# Mutating a minibinder against putative adenylyl cyclase CyaB

The target was the putative adenylyl cyclase CyaB from Peptoniphilus ivorii.

Target sequence: MEREMEIKVLDIDREAVEADLIAFGAKKVSEEVHQTVRINSDAHPVDEEKGYLRIRRVVKESDERIEMTFKEKIGEGAVKLYDEHTALIDEMESMRKILALLGFNRQIYGKKHRISYEKDGLRFDLDRWDADTFPVPYMEIEGPNAEAIYEAVRALGLPEDRISSKTIGELKESWNK

Starting binder: DDDDDDDDDDDADYRRELRARIADLRRDIAALRRMIRENPGGNEPLRRLLAEVIEELREAERELRR

All structures and binding changes here are computed predictions, not experimental observations.

## P45R

Due to P45R, the predicted interaction was badly undermined. The binder's P45, in helix 2, had rested against target D63 and E64. Arginine might look like a natural partner for those acidic residues, but the mutant could not be placed on the target reliably. Proline's compact, rigid ring may have suited the spot better than a long, flexible chain. The starting design remained the baseline.

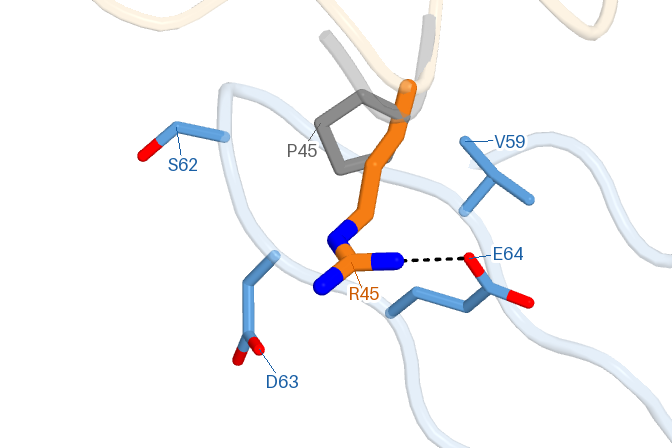
P45R beside target V59, S62, D63 and E64, with the old side chain gray, the new one orange and target residues blue. In every panel, a dashed line is a polar contact in that particular model; some don't hold up in repeat predictions, and the text doesn't count them.

## R34V

R34V, in the binder's first helix, weakened predicted binding and was dropped. R34 had formed a salt bridge with target E31 while sitting near the similarly charged target K28. Valine cannot make that bridge, which may have mattered more than any relief from repulsion. The mutant's position on the target was uncertain, so this remains a guess.

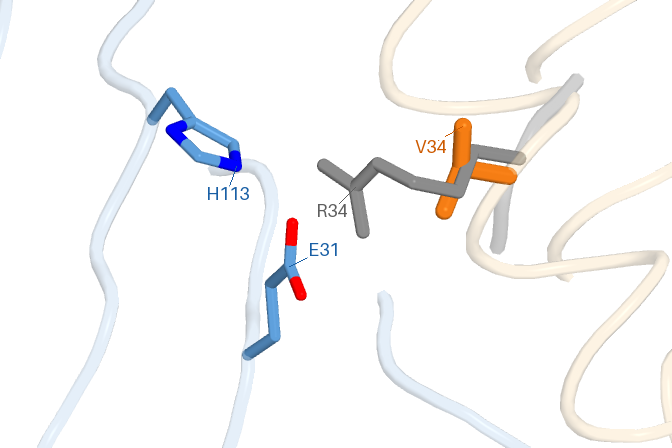
R34V with target E31 and H113.

## R48Y

For R48Y, the computed effect on binding was unfavorable. The binder's R48, in helix 2, had paired with target E64 despite the nearby positive charge of target R57. The tyrosine design gave no trustworthy binding geometry and was set aside. As at position 34, the arginine's salt bridge seemed worth having even with a like charge next door.

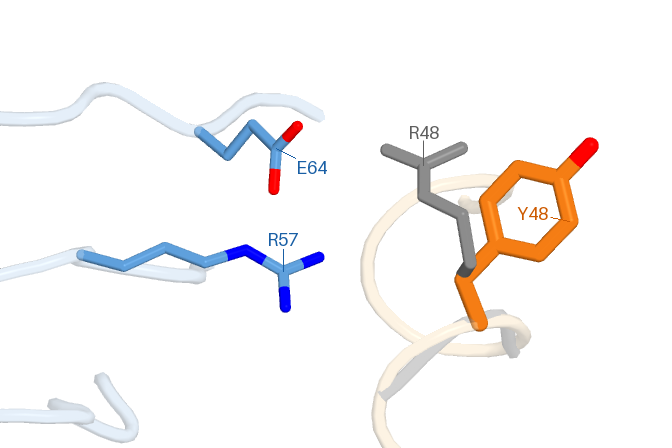
R48Y with target R57 and E64.

## E56M

The thing to know about E56M is that it weakened the predicted interaction. E56, farther along binder helix 2, had formed a salt bridge with target K111, whereas methionine found no consistent partner. A new bridge appeared between binder R21 and target D132, but apparently did not make up the loss. The baseline kept its glutamate.

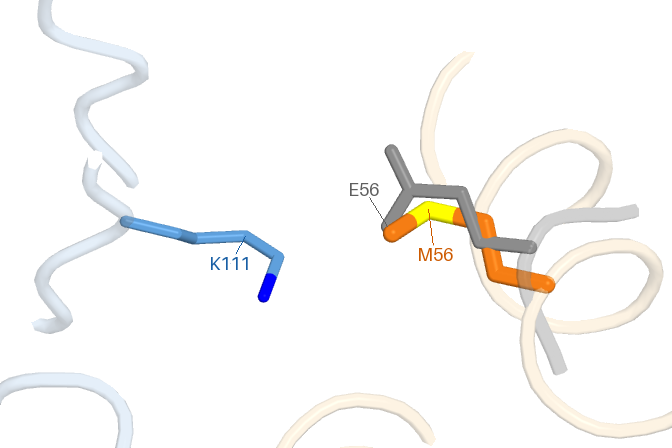
E56M with target K111.

## D28M

The D28M variant was predicted to bind more strongly. In binder helix 1, D28 had lain against target K111 without forming a salt bridge. Methionine kept that contact and also reached target V33, while binder A31 settled against target H113.

A flexible, nonpolar side chain plausibly suited both the valine and the hydrocarbon stem of the lysine. A nearby lysine does not always call for an acid. D28M became the baseline.

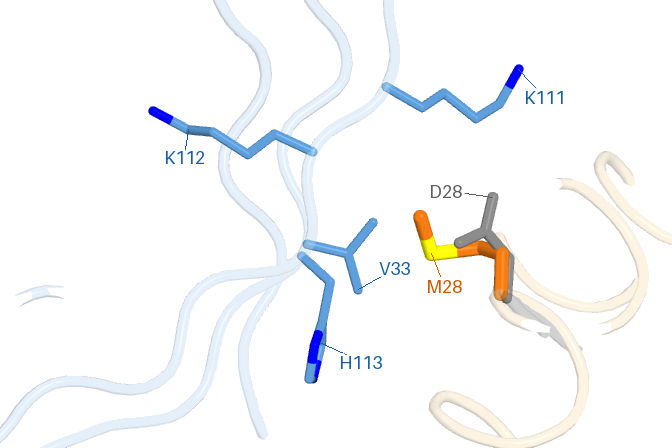
D28M with target V33, K111, K112 and H113.

## L46Q

After L46Q, the modelled interface was much less stable. L46, in binder helix 2, had nestled against target V59, K60 and E61. Glutamine still touched V59 and made hydrogen bonds to the backbone of K60 and E61, and binder M35 picked up contact with target K60.

Those gains look attractive, but a polar group has to give up water to make such bonds. Leucine's nonpolar packing was probably worth more, and it stayed in the baseline.

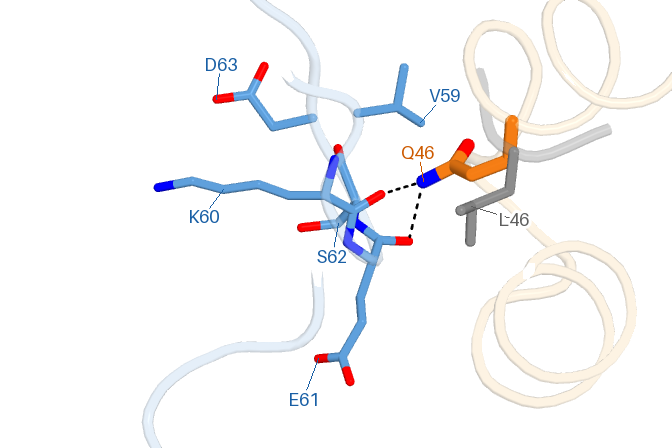
L46Q with target V59, K60, E61, S62 and D63.

## L49Y

With L49Y, the predicted interaction was reinforced. L49, in binder helix 2, had sat on the target's strand residues V33, Q35 and V59. Tyrosine retained them all and extended to target R57. Elsewhere, binder L25 met target K111 and binder P45 met target S62, although binder L46 lost touch with target V59.

The broad aromatic ring likely covered this mixed polar and nonpolar surface more fully. L49Y joined D28M in the baseline.

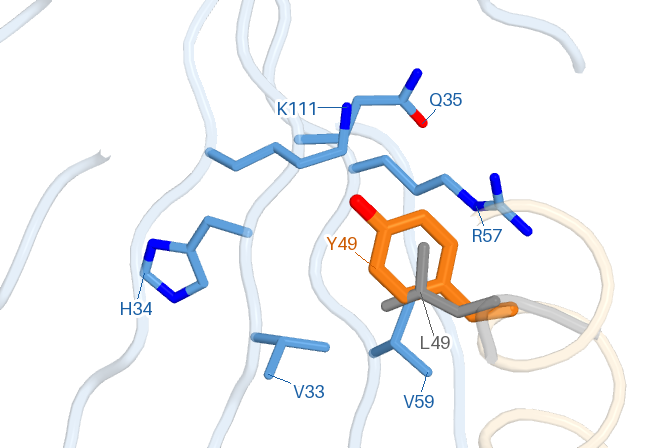
L49Y with target V33, H34, Q35, R57, V59 and K111.

## M28R

Putting M28R into the binder sharply weakened predicted binding. The methionine's contacts with target V33 and K111 disappeared, and the binder adopted a different pose. There, arginine lay against target R128, A131 and P135 and hydrogen-bonded to the backbone of W129 and P135.

A positive charge may have been unwelcome beside target K111, and even the new pose left it near the positive R128. Methionine was retained.

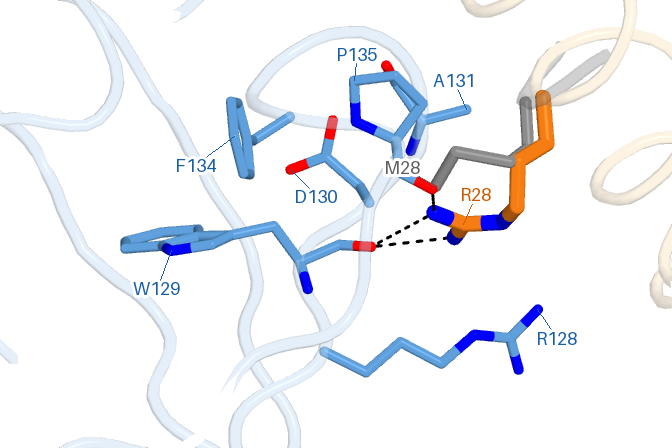
M28R, with the old binder laid onto the new pose, beside target R128, W129, D130, A131, F134 and P135.

## E44R

For E44R, the prediction was essentially no effect. E44, in binder helix 2, had only grazed target E61, and arginine made no lasting contact, though binder L46 regained target V59. Reversing a charge probably mattered little because the side chain was hardly engaged. The mutation was not carried forward.

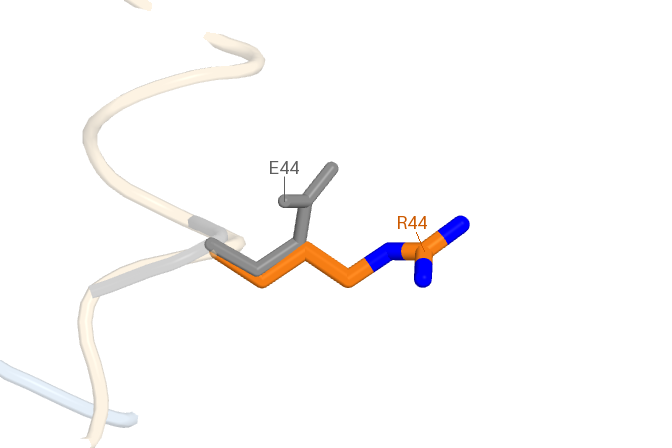
E44R, with no target residue close enough to be drawn.

## D24T

The main point about D24T is that it greatly weakened the predicted interaction. D24, in binder helix 1, had pressed against target D130 and hydrogen-bonded to the backbone of target A131. Threonine still touched D130 but lost the hydrogen bond, and binder M35 lost contact with target E32.

Removing an acid from beside another acid might have been expected to help. The backbone bond apparently outweighed that repulsion, so aspartate stayed.

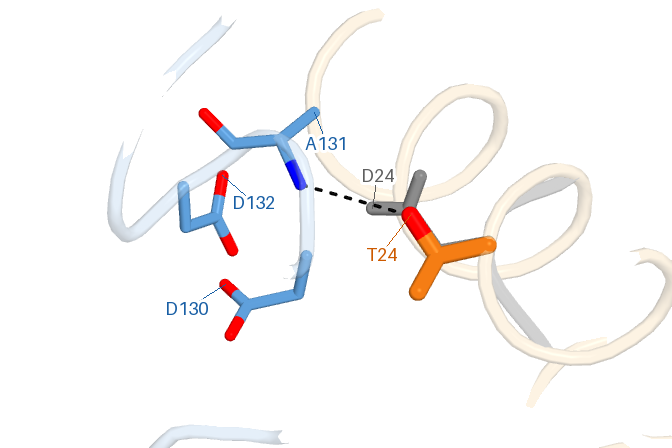
D24T with target D130, A131 and D132.

## M35T

The M35T variant was expected to bind far less strongly. In the baseline, M35 of binder helix 1 had stretched across target E31, E32 and V33. Threonine reached only E31, to which it made a hydrogen bond, while binder D24 gained contact with target A131. The short, polar side chain probably left too much of the strand uncovered, and the design was discarded.

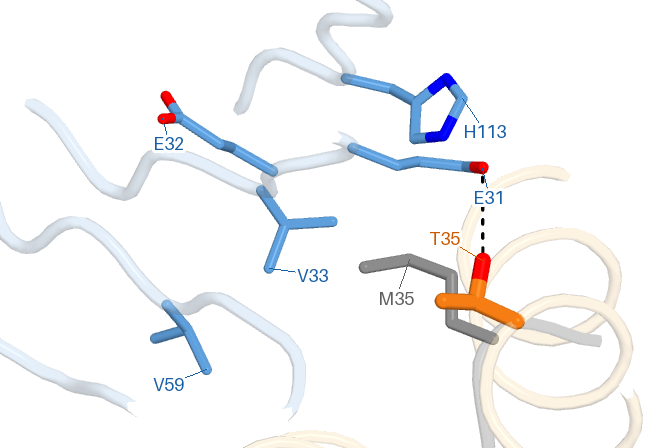
M35T with target E31, E32, V33, V59 and H113.

## A31V

The interface after A31V was predicted to be more stable. Both alanine and valine at this position in binder helix 1 leaned on target H113. Elsewhere, binder L46 recovered target V59 and binder M35 lost target E32.

Valine's extra methyl groups may have made a snugger fit against the histidine, though the contacts alone do not establish that. A31V was added to the baseline, alongside D28M and L49Y.

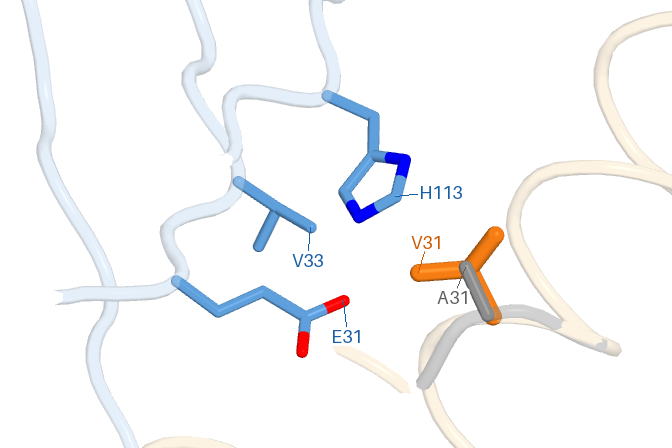
A31V with target E31, V33 and H113.

## R21Q

R21Q left the predicted interaction undisturbed. Neither arginine nor glutamine at this position in binder helix 1 made steady contact with the target. The bridge from R21 to target D132 seen in the E56M design was absent from this baseline, so there was presumably little to lose. The baseline did not change.

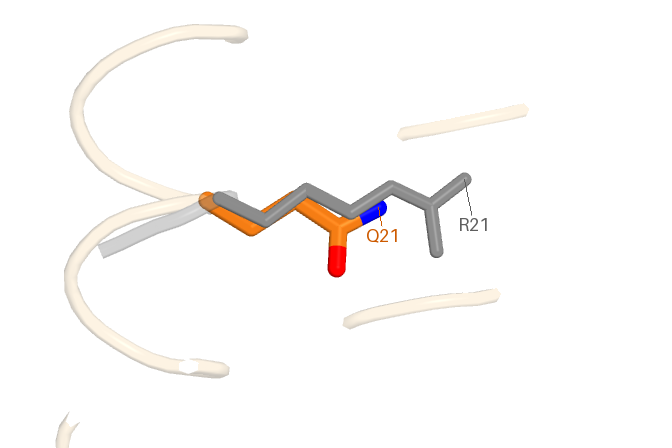
R21Q, with no target residue near enough to be shown.

## L25P

L25P in the binder weakened modelled binding to the target. Leucine, in helix 1, had rested on target K111, and proline did not maintain that contact. Binder M28 also came away from K111, although binder Y49 gained contact with it, and binder R34 ended up near the like charge of target K28.

Proline lacks the backbone NH needed for helical hydrogen bonding, so local distortion may have compounded the lost packing. Leucine was kept.

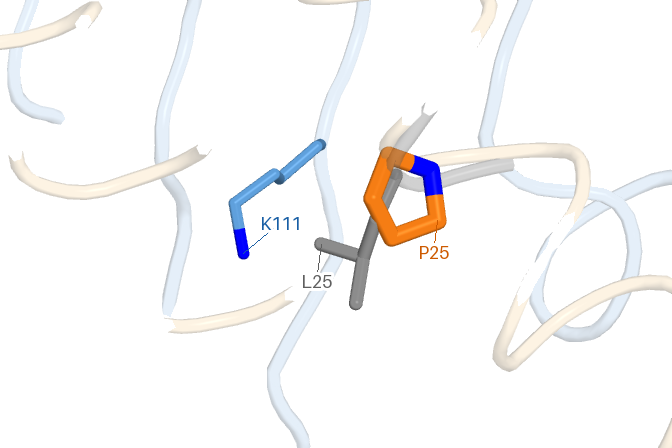
L25P with target K111.

## R27K

The computed effect of R27K on binding was negligible. R27, in binder helix 1, had sat near the positively charged target R128, and lysine did the same. The swap preserved both the charge and its surroundings, which fits the unchanged outcome. It was not adopted.

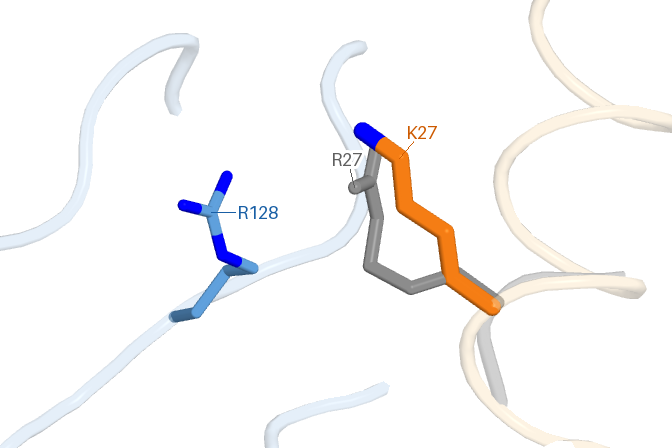
R27K with target R128.

## N43S

The thing to know about N43S is that it left the predicted interaction alone. Asparagine, in the loop between the binder's helices, had only brushed target E61, and so did serine. Either small polar residue seemed acceptable at this edge of the interface, and the baseline stayed as it was.

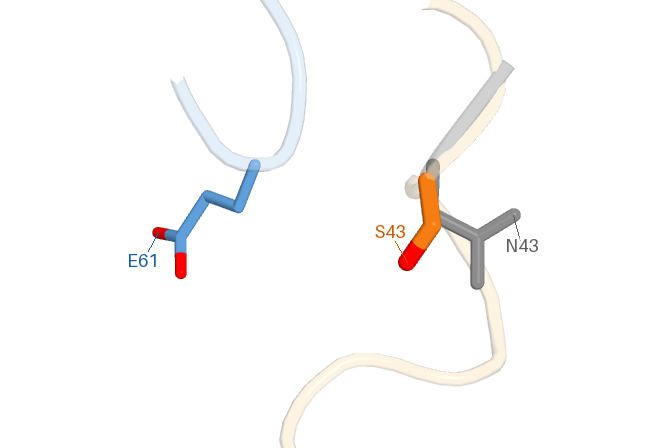
N43S with target E61.

## L46H

The L46H variant was predicted to bind much less strongly. Histidine kept the leucine's contacts with target V59 and E61 but lost K60. Binder P45 also pulled away from target S62 and D63, and binder N39 traded its packing on target E61 for a hydrogen bond to that residue's backbone.

Together with L46Q, this suggested that the site prefers leucine's shape and nonpolar character to a more polar side chain. The mutation was dropped.

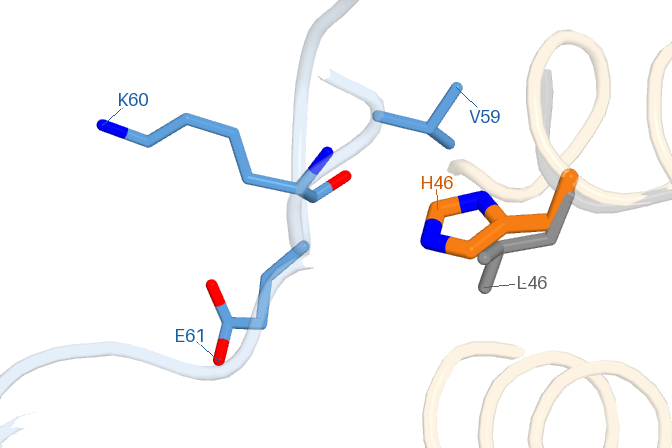
L46H with target V59, K60 and E61.

## R27Q

After R27Q, the modelled interface was about as stable as before. Glutamine removed the binder's positive charge beside target R128 and made only glancing contact with it. Since arginine, lysine and glutamine all fared alike, that repulsion probably counted for little. The baseline kept R27.

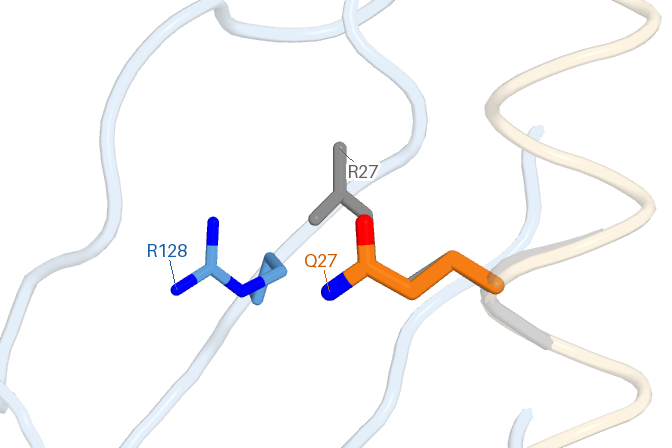
R27Q with target R128.

## The best design overall

The best design carried D28M, A31V and L49Y. Its predicted binding was far better than that of the start, and its interface was modelled with confidence.

Final binder: DDDDDDDDDDDADYRRELRARIADLRRMIAVLRRMIRENPGGNEPLRRYLAEVIEELREAERELRR

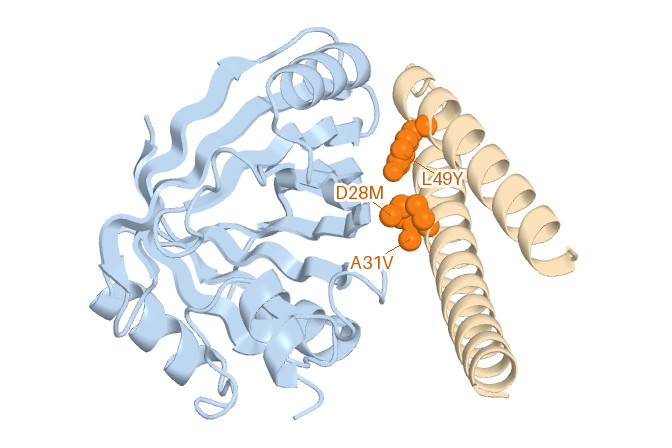
The whole final complex, with the target pale blue, the binder pale orange and the side chains that differ from the start as orange spheres.

## What this target wants from a binder

The predictions favored broad, largely nonpolar coverage of the target's strands. On binder helix 1, that meant methionine at 28 against target V33 and K111, valine at 31 against target H113, leucine at 25 against target K111, and a long methionine at 35 over target E31. On helix 2, it meant proline at 45 against target S62 to E64, leucine at 46 against target V59 to E61, and tyrosine at 49 spanning target V33, Q35, R57 and V59.

Around that packing, they favored keeping specific polar links: binder D24 to the backbone of target A131, and the salt bridges from binder R34, R48 and E56 to target E31, E64 and K111, respectively. Binder positions 21, 27, 43 and 44 tolerated the substitutions tried.

The predictions argued against arginine at binder positions 28 or 45, proline at 25, and trading the packing at 35 or 46 for polar side chains, even when new hydrogen bonds formed. They also disfavored giving up a salt bridge or backbone hydrogen bond just to remove a nearby like charge.